# Shaping a minibinder against TssI/VgrG

Our target is TssI/VgrG from Pseudomonas sp. BAY1663, the tip protein of a type VI secretion system, and our sequence may cover just one domain. The site is an exposed strand, flanked by loops from both ends of the chain. Every structure and binding effect here is computed, with no experiment behind it.

Here is the target: MRDANQAHITLAIASHETGLQVAGFEGRERLNHPYCFDIELVSERPDLDLDALINQPAYLAFGPGGKGVHGIVYGIEQGDSGKRLTRYRIDLRPALAYLGHCFDQRIFQQRTVPQIIAAVLEDHGLLGGSDYLFQLGPYAYPERDYCVQYDESDLHFIQRLCEEEGLSFHFQHDEGGHTLVFGDDHTVFPRLAPLKYQQDSGLAAE

And here is our 78-residue starting binder: DSDDDDWNGILIIVQRGDERKYVYLSSDPDNPLVSRDEFKEVVEKELEAVKSDDAEYVVLGVSGDKLKLLVALFDLDD

Modelled complex:
């Protein structure tokens, strides 16, 4: 194990002292979907209070330089304990993922799709300007005379409205949070190419 | 308990259009998910899965306080 200044891939869960060390993860981010990261961890603490950690904000850092994934501890499991280390598994997702479990019946009259999406998000306590943003071009979205949510989750309703109106969404991350960003015709899912140009004496030959 | 290179890991990031996939595996002897031989096999498998002309990828070595680009190992002359 390296010094405290080492830029290992790490997971910080709010202000909790967990001793968790990231052993691996698999993750997916996709336009128009909540992301999901399945994180394998170990800790010398065999008795972490899992109830205190669930639903907490967390940041999976890819080392210094501000790259990482922020989310909410959507699930946490304790696995086998060895002599010194206990295995844990964390399911990290955005706050938006909780809307997949919330079913409601709603009628909206004379509202645009962005207004409708904002209303649903704010019912869940997500604040415009911080938890979500609309980055839309000059297109004026028409008001719908009626828009009905029926027999579908809040998440599916938002996704359906985006598909119907030509909106897309993705997430932006930093250490302090994640932001749900809606866009239209100019969707900018970050490209991977800039990472390809970092030069170093690689460890690949060894 | 180990030399300066015992804590290694690889982060593979693959992008296909509007989807990005991440795979991280630590080979640190204190908390490995896989052996170093299995590590190479997983990396090769993930890279073979991205043979599409539209796929982009990076392979980053995790060593000390830096992410190191390991393109040479997995750069089969696109």
């Amino acid at each position: 194990m390296r010094d405290a200044n080492q830029a290992h891939i790490t997971l910080a869960i709010a202000s909790h002292e967990t001793g968790l060390q990231v052993a691996g993860f698999e993750g997916r981010e996709r336009l128009n979907h909540p992301y999901c990261f399945d994180i394998e961890l170990v800790s010398e603490r065999p008795d972490l209070d899992l109830d205190a950690l669930i639903n907490q904000p967390a940041y999976l850092a890819f080392g210094p330089g501000g790259k990482g994934v922020h989310g909410i501890v959507y699930g946490i499991e304790q696995g086998d304990s060895g002599k010194r280390l206990t295995r844990y598994r964390i399911d990290l997702r955005p706050a938006l993922a909780y809307l997949g479990h919330c079913f409601d019946q709603r009628i909206f009259q004379q509202r645009t799709v962005p207004q409708i999406i904002a209303a649903v998000l704010e019912d869940h306590g997500l604040l415009g300007g911080s938890d979500y943003l609309f980055q839309l071009g000059p297109y004026a979205y028409p008001e719908r005379d009626y828009c009905v949510q029926y027999d579908e989750s809040d998440l599916h309703f938002i996704q359906r409205l985006c598909e119907e109106e030509g909106l897309s969404f993705h997430f932006q991350h930093d250490e302090g949070g994640h932001t749900l960003v809606f866009g239209d015709d100019h969707t900018v899912f970050p490209r991977l190419a800039p990472l390809k140009y970092q030069q170093d004496s690689g460890l690949a030959a060894e | 308990d180990s030399d300066d290179d015992d804590w290694n890991g690889i982060l593979i990031i693959v992008q296909r259009g509007d989807e990005r996939k991440y795979v991280y595996l630590s080979s640190d002897p204190d908390n490995p998910l896989v052996s170093r031989d299995e590590f190479k096999e997983v990396v090769e498998k993930e890279l073979e899965a991205v043979k599409s002309d539209d796929a982009e990828y990076v392979v980053l070595g995790v060593s000390g306080d830096k992410l190191k680009l390991l393109v040479a190992l997995f750069d089969l002359d696109d």

The binder's strand 2 pairs, backbone to backbone, with the target's stretch from Ala23 to Glu29. Mutations are always in the binder, and each mutant is compared with the parent, the best design so far.

## Around the target's Arg84 and Arg191

We begin with D30G and E56K. The binder's Asp30 only grazes the target's Arg84 and Leu85, while Glu56 forms a salt bridge with target Arg191 and contacts Leu192. Predicted binding is essentially unchanged, and the parent stays. Lys56 gives up the bridge and the binder shifts, so that exposed charge pair seems dispensable.

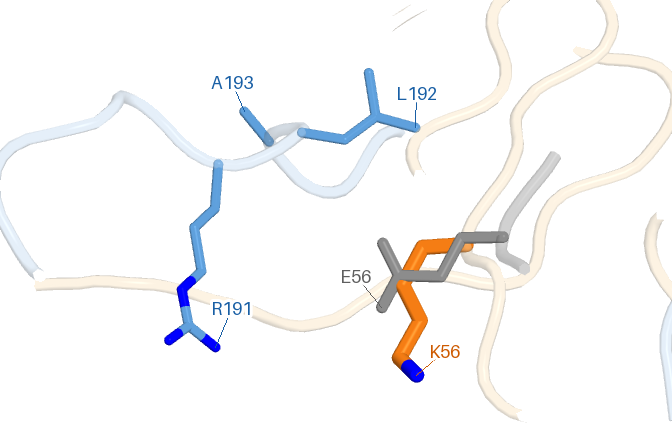
E56K beside the target's Arg191, Leu192 and Ala193, with the old side chain gray, the new one orange and the target blue. Throughout, dashed lines are the polar contacts of just the one model drawn; the text follows the consensus of the predictions, so the two can differ.

Next come Q15V, D30Q and L69Q. Gln15 lies against the target's Phe189 and Leu192 and hydrogen-bonds to the Pro190 backbone; Asp30 and Leu69 make only glancing contacts. This mutant is predicted to weaken binding. Val15 keeps only Leu192, and the binder moves. Valine's shorter reach and lack of a polar tip may matter, though the mutations aren't separated.

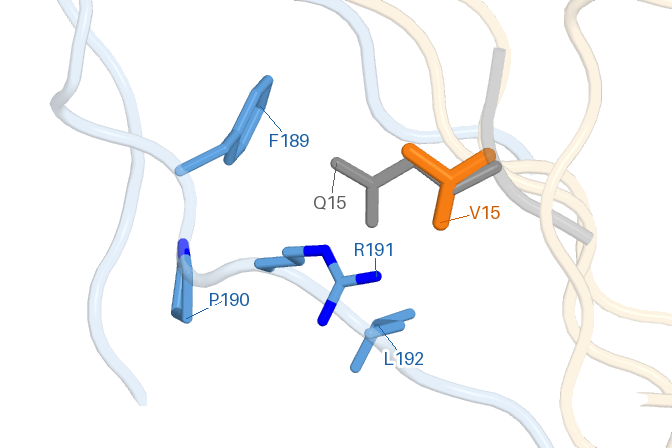
Q15V with the target's Phe189, Pro190, Arg191 and Leu192.

## Strand 4 and the target's N-terminal loop

Now take D30E and L67F. Asp30 skims the target's Arg84, and Leu67 skims its Phe62. Together the mutations are predicted to strengthen binding, giving us a new parent. The longer Glu30 reaches Arg84 for a salt bridge, and Phe67 settles against the target's Gln6, Ala7, Gly63 and Pro64. A flat ring plausibly suits that backbone-rich surface, but either mutation could be responsible.

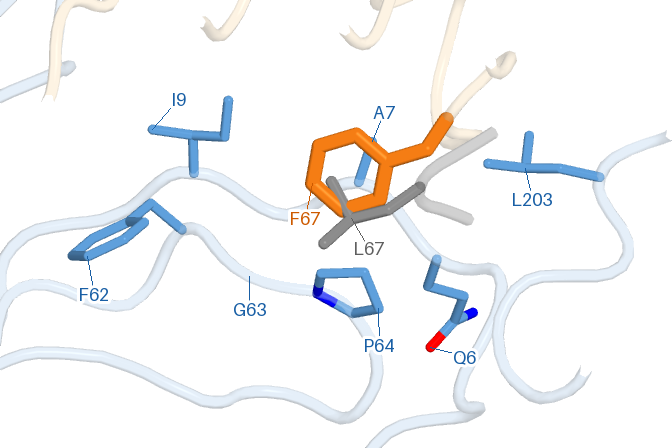
L67F among the target's Gln6, Ala7, Phe62, Gly63 and Pro64.

P32S and F67H replace a proline that brushes the target's Arg87 and the ring we just placed. The prediction is weaker binding. The binder shifts, and neither new residue holds a lasting contact. Histidine is aromatic too, but perhaps too polar for this patch.

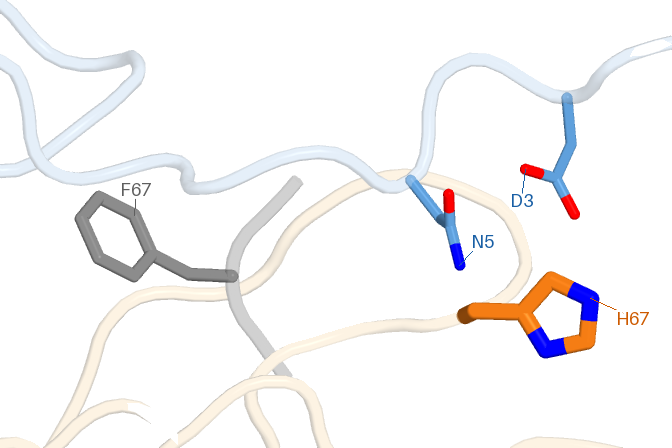
F67H near the target's Asp3 and Asn5, with the old binder overlaid on the new pose.

What about E19W, N31T and F67M? Glu19 rests on the target's Arg30, Asn31 hydrogen-bonds to its Gln21, and Phe67 covers the same patch. The trio is predicted to weaken binding. Trp19 retains Arg30, Thr31 trades its hydrogen bond for packing, and Met67 keeps Gly63 and Pro64 but loses Gln6 and Ala7. A flexible chain may cover less than a ring.

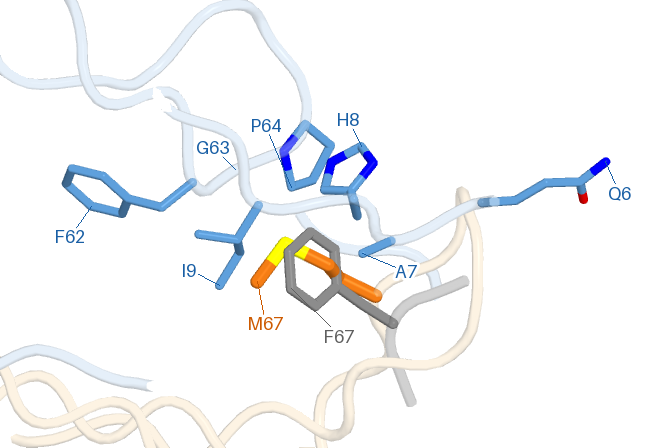
F67M with the target's Gln6, Ala7, Gly63 and Pro64.

## The paired strands and their flanks

Still on the same parent, we try S26G and E56M. Ser26 meets the target's Ala23 through backbone and packing contacts, and Glu56 bridges to Arg191. Modelled binding holds level, so we keep the parent. Gly26 preserves the backbone hydrogen bond and Met56 lies against Arg191, again suggesting that the salt bridge is optional.

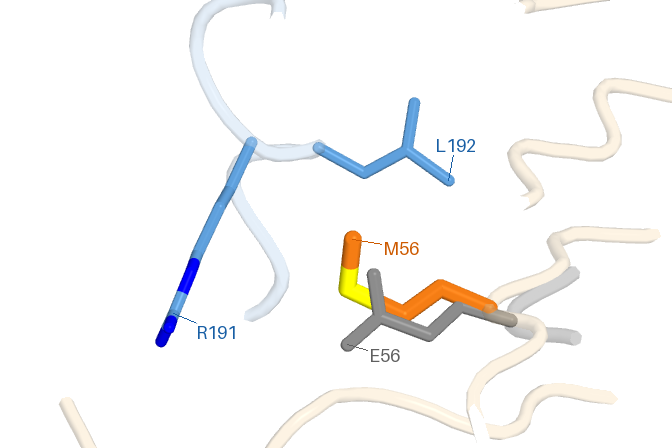
E56M beside the target's Arg191 and Leu192.

L70F and D75T alter a leucine with no persistent target contact and an aspartate whose backbone hydrogen-bonds to the target's Arg191. Binding is predicted to weaken. Phe70 reaches target Leu203, but the hydrogen bond goes, and the shifted binder loses packing with target Tyr197 and Gly63. The new contact may cost more than it brings.

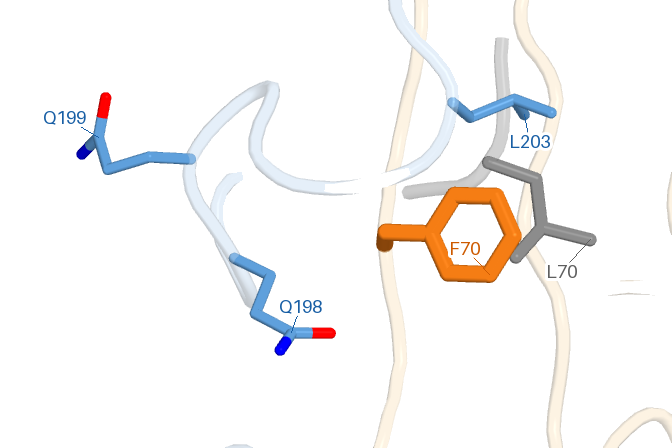
L70F near the target's Gln198, Gln199 and Leu203, with the old binder overlaid on the new pose.

Now consider E19L and Y22L. Glu19 leans on the target's Arg30; Tyr22 nestles among its Phe25, Gly27, Phe37 and Phe62 and hydrogen-bonds to Glu29. The pair is predicted to weaken binding. Leu19 still meets Arg30, but Leu22 loses the Glu29 bond and the packing with Phe25 and Gly27, and the binder moves. Tyrosine probably suits this pocket by offering both a ring and a hydroxyl.

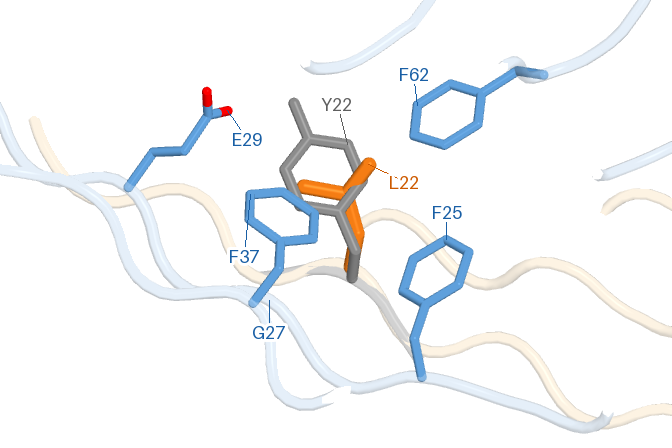
Y22L among the target's Phe25, Gly27, Glu29, Phe37 and Phe62.

F67V and D75Y revisit the ring beside the target's Pro64 and the backbone bond to its Arg191. Here the calculations point to weaker binding. Both replacements merely brush the target. Valine is likely too short to span the patch, although the lost hydrogen bond could also contribute.

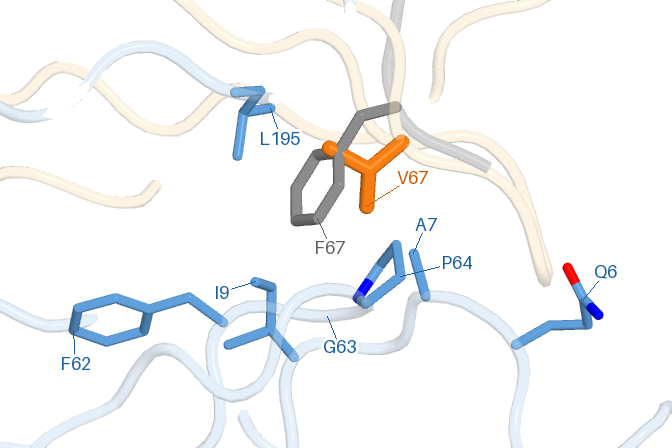
F67V with the target's Ala7, Phe62, Gly63 and Pro64.

Then we have D1S, V23K and E46W. Asp1 and Glu46 make no lasting target contact, and Val23 just grazes the target's Phe25 and Glu26. This combination is predicted to strengthen binding and becomes the parent. Lys23 now lies along Glu26, Trp46 lightly touches it, and Ser1 stays clear. An unfavorable approach between binder Lys21 and target Arg28 also disappears. Better charge matching may help, though no single mutation can claim the gain.

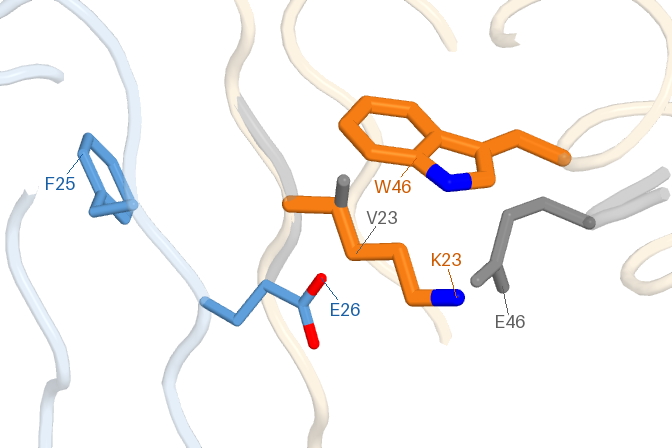
V23K and E46W beside the target's Phe25 and Glu26.

I13V and K23H change an isoleucine resting on the target's Leu192 and the lysine alongside its Glu26. They are predicted to weaken binding. Both contacts survive, and His23 even adds a hydrogen bond, so local chemistry doesn't explain the result. The binder does shift, losing backbone bonds to the target's Asn5 and Ala7.

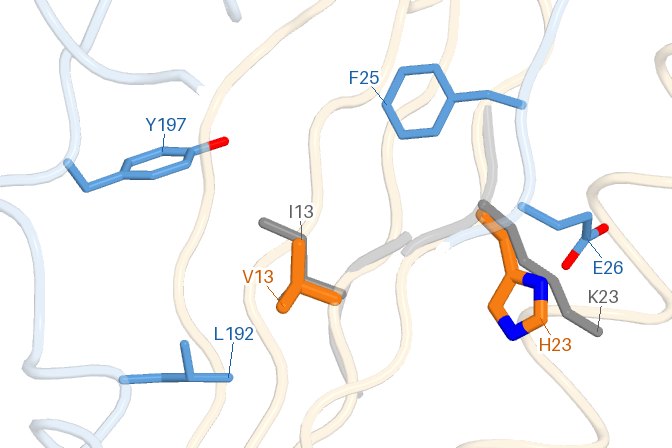
K23H and I13V with the target's Phe25, Glu26, Leu192 and Tyr197.

Next are D18I, K21Y and Y24I. Asp18 pairs with the backbone of target Leu31, and Lys21 touches Arg28. Tyr24 pairs with target Phe25 and covers Ile9 and Val22 through Gly24. Predicted binding weakens sharply, and no reliable bound arrangement emerges. Losing Tyr24's broad ring is a plausible cause, but we have no trustworthy contacts to inspect.

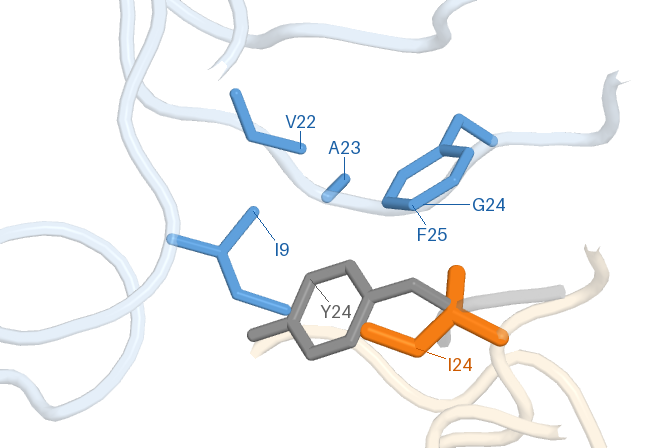
Y24I with the target's Ile9, Val22, Ala23, Gly24 and Phe25.

## The target's two terminal regions

Take R20M with F67H. Arg20 pairs with the backbone of target Glu29, hydrogen-bonds to Pro190 and touches Leu192. Phe67 fills its patch and, in this parent, bonds through its backbone to target Asn5. The mutant is predicted to weaken binding. Met20 keeps the strand pairing and meets target Phe189, while His67 leaves the patch for target Met1 as the binder shifts. That echoes the earlier histidine mutant, making position 67 the likelier cause.

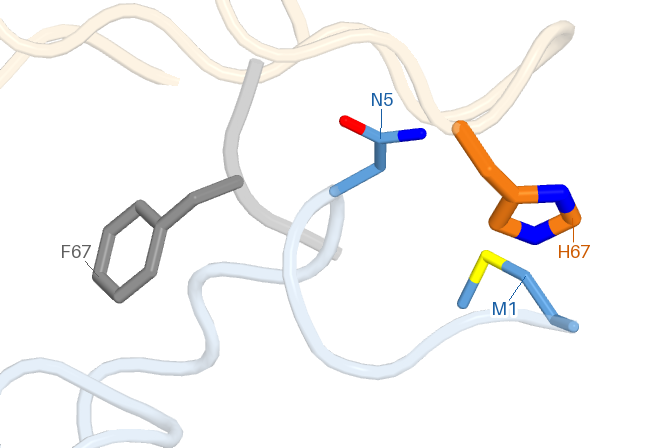
F67H near the target's Met1 and Asn5, with the old binder overlaid on the new pose.

Now to L25F, D65E and F74V. Leu25 skims the target's Ala23 and Gly24, Asp65 pairs with its Ala7 backbone, and Phe74 lies across Leu192, Ala193, Pro194 and Ala205. These mutations are predicted to weaken binding greatly. None of the replacements keeps hold of the target, and the repositioned binder loses Phe67's contacts with Asn5 and Gln6. Loosening both flanks at once may explain the size of the loss.

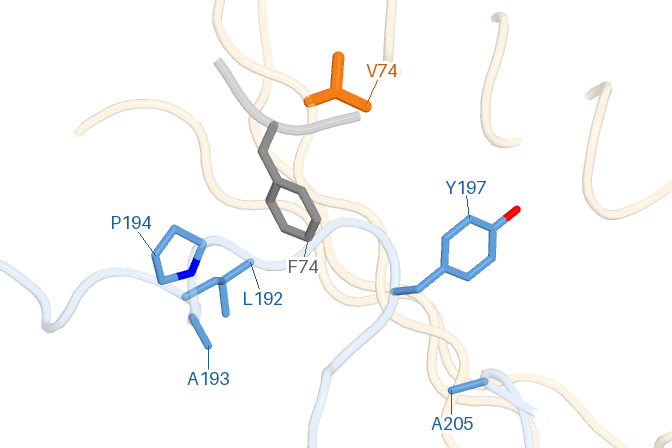
F74V with the target's Leu192, Ala193, Pro194, Tyr197 and Ala205.

R20I and K66G remove the arginine that reaches the target's Pro190 and a lysine resting against its Asn5 and Gln6. Predicted binding stays about where it was, and the parent stands. Ile20 keeps the Glu29 backbone bond and meets target Phe189, while Gly66 makes little contact. New packing elsewhere may offset the losses.

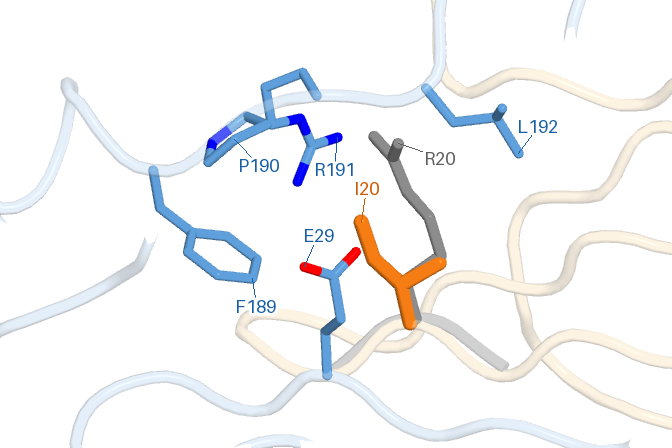
R20I with the target's Glu29, Phe189, Pro190 and Leu192.

D18E and R20V change the residues paired with the target's Leu31 and Glu29. No appreciable change in binding is predicted, and the parent is retained. Both backbone bonds persist, and Val20 finds target Phe189. At position 20, strand pairing appears to matter more than charge.

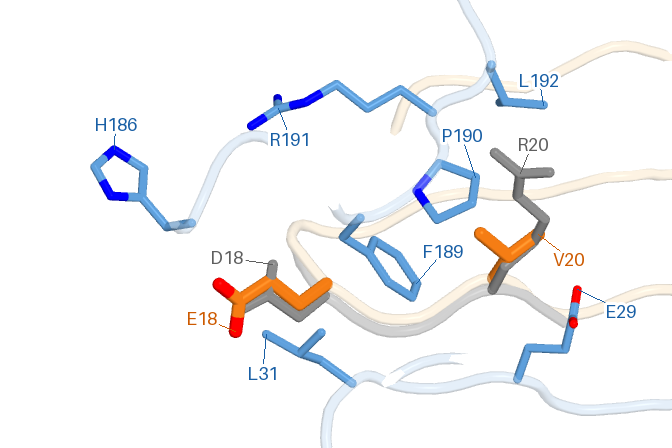
R20V and D18E with the target's Glu29, Leu31, Phe189 and Pro190.

## What this target wants

The best design carries D30E and L67F, followed by D1S, V23K and E46W. It is predicted to bind far more strongly than the start, with a confidently modelled interface.

Its sequence is: SSDDDDWNGILIIVQRGDERKYKYLSSDPENPLVSRDEFKEVVEKWLEAVKSDDAEYVVLGVSGDKFKLLVALFDLDD

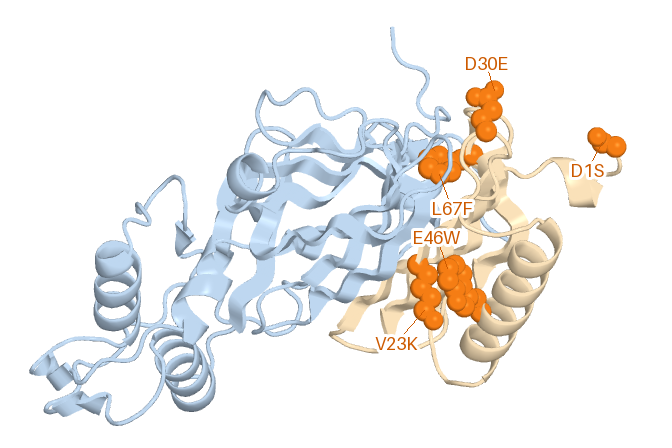
The final complex, with the target pale blue, the binder pale orange and side chains that differ from the start as orange spheres.

The predictions favor an intact strand pairing through binder positions 18 to 26, with Tyr22 in the target's aromatic pocket and Tyr24 covering its Ile9 and neighboring strand. On the flanks, they favor large nonpolar rings: Phe67 against the target's Gly63 and Pro64, and Phe74 over Leu192 to Pro194. Gln15 seems worth keeping for its reach to the target's Pro190. Lys23 beside target Glu26 and Glu30 near target Arg84 also belong to the favored combination, although Glu30 ends up bonding through its backbone instead of forming a salt bridge.

Binder positions 20 and 56 look tolerant, and neither appears to need its charge. The predictions discourage shrinking the aromatic anchors, placing histidine at 67, or disturbing the backbone contacts at 65 and 75. Because every mutant combines several mutations, these preferences remain inferences about the individual positions.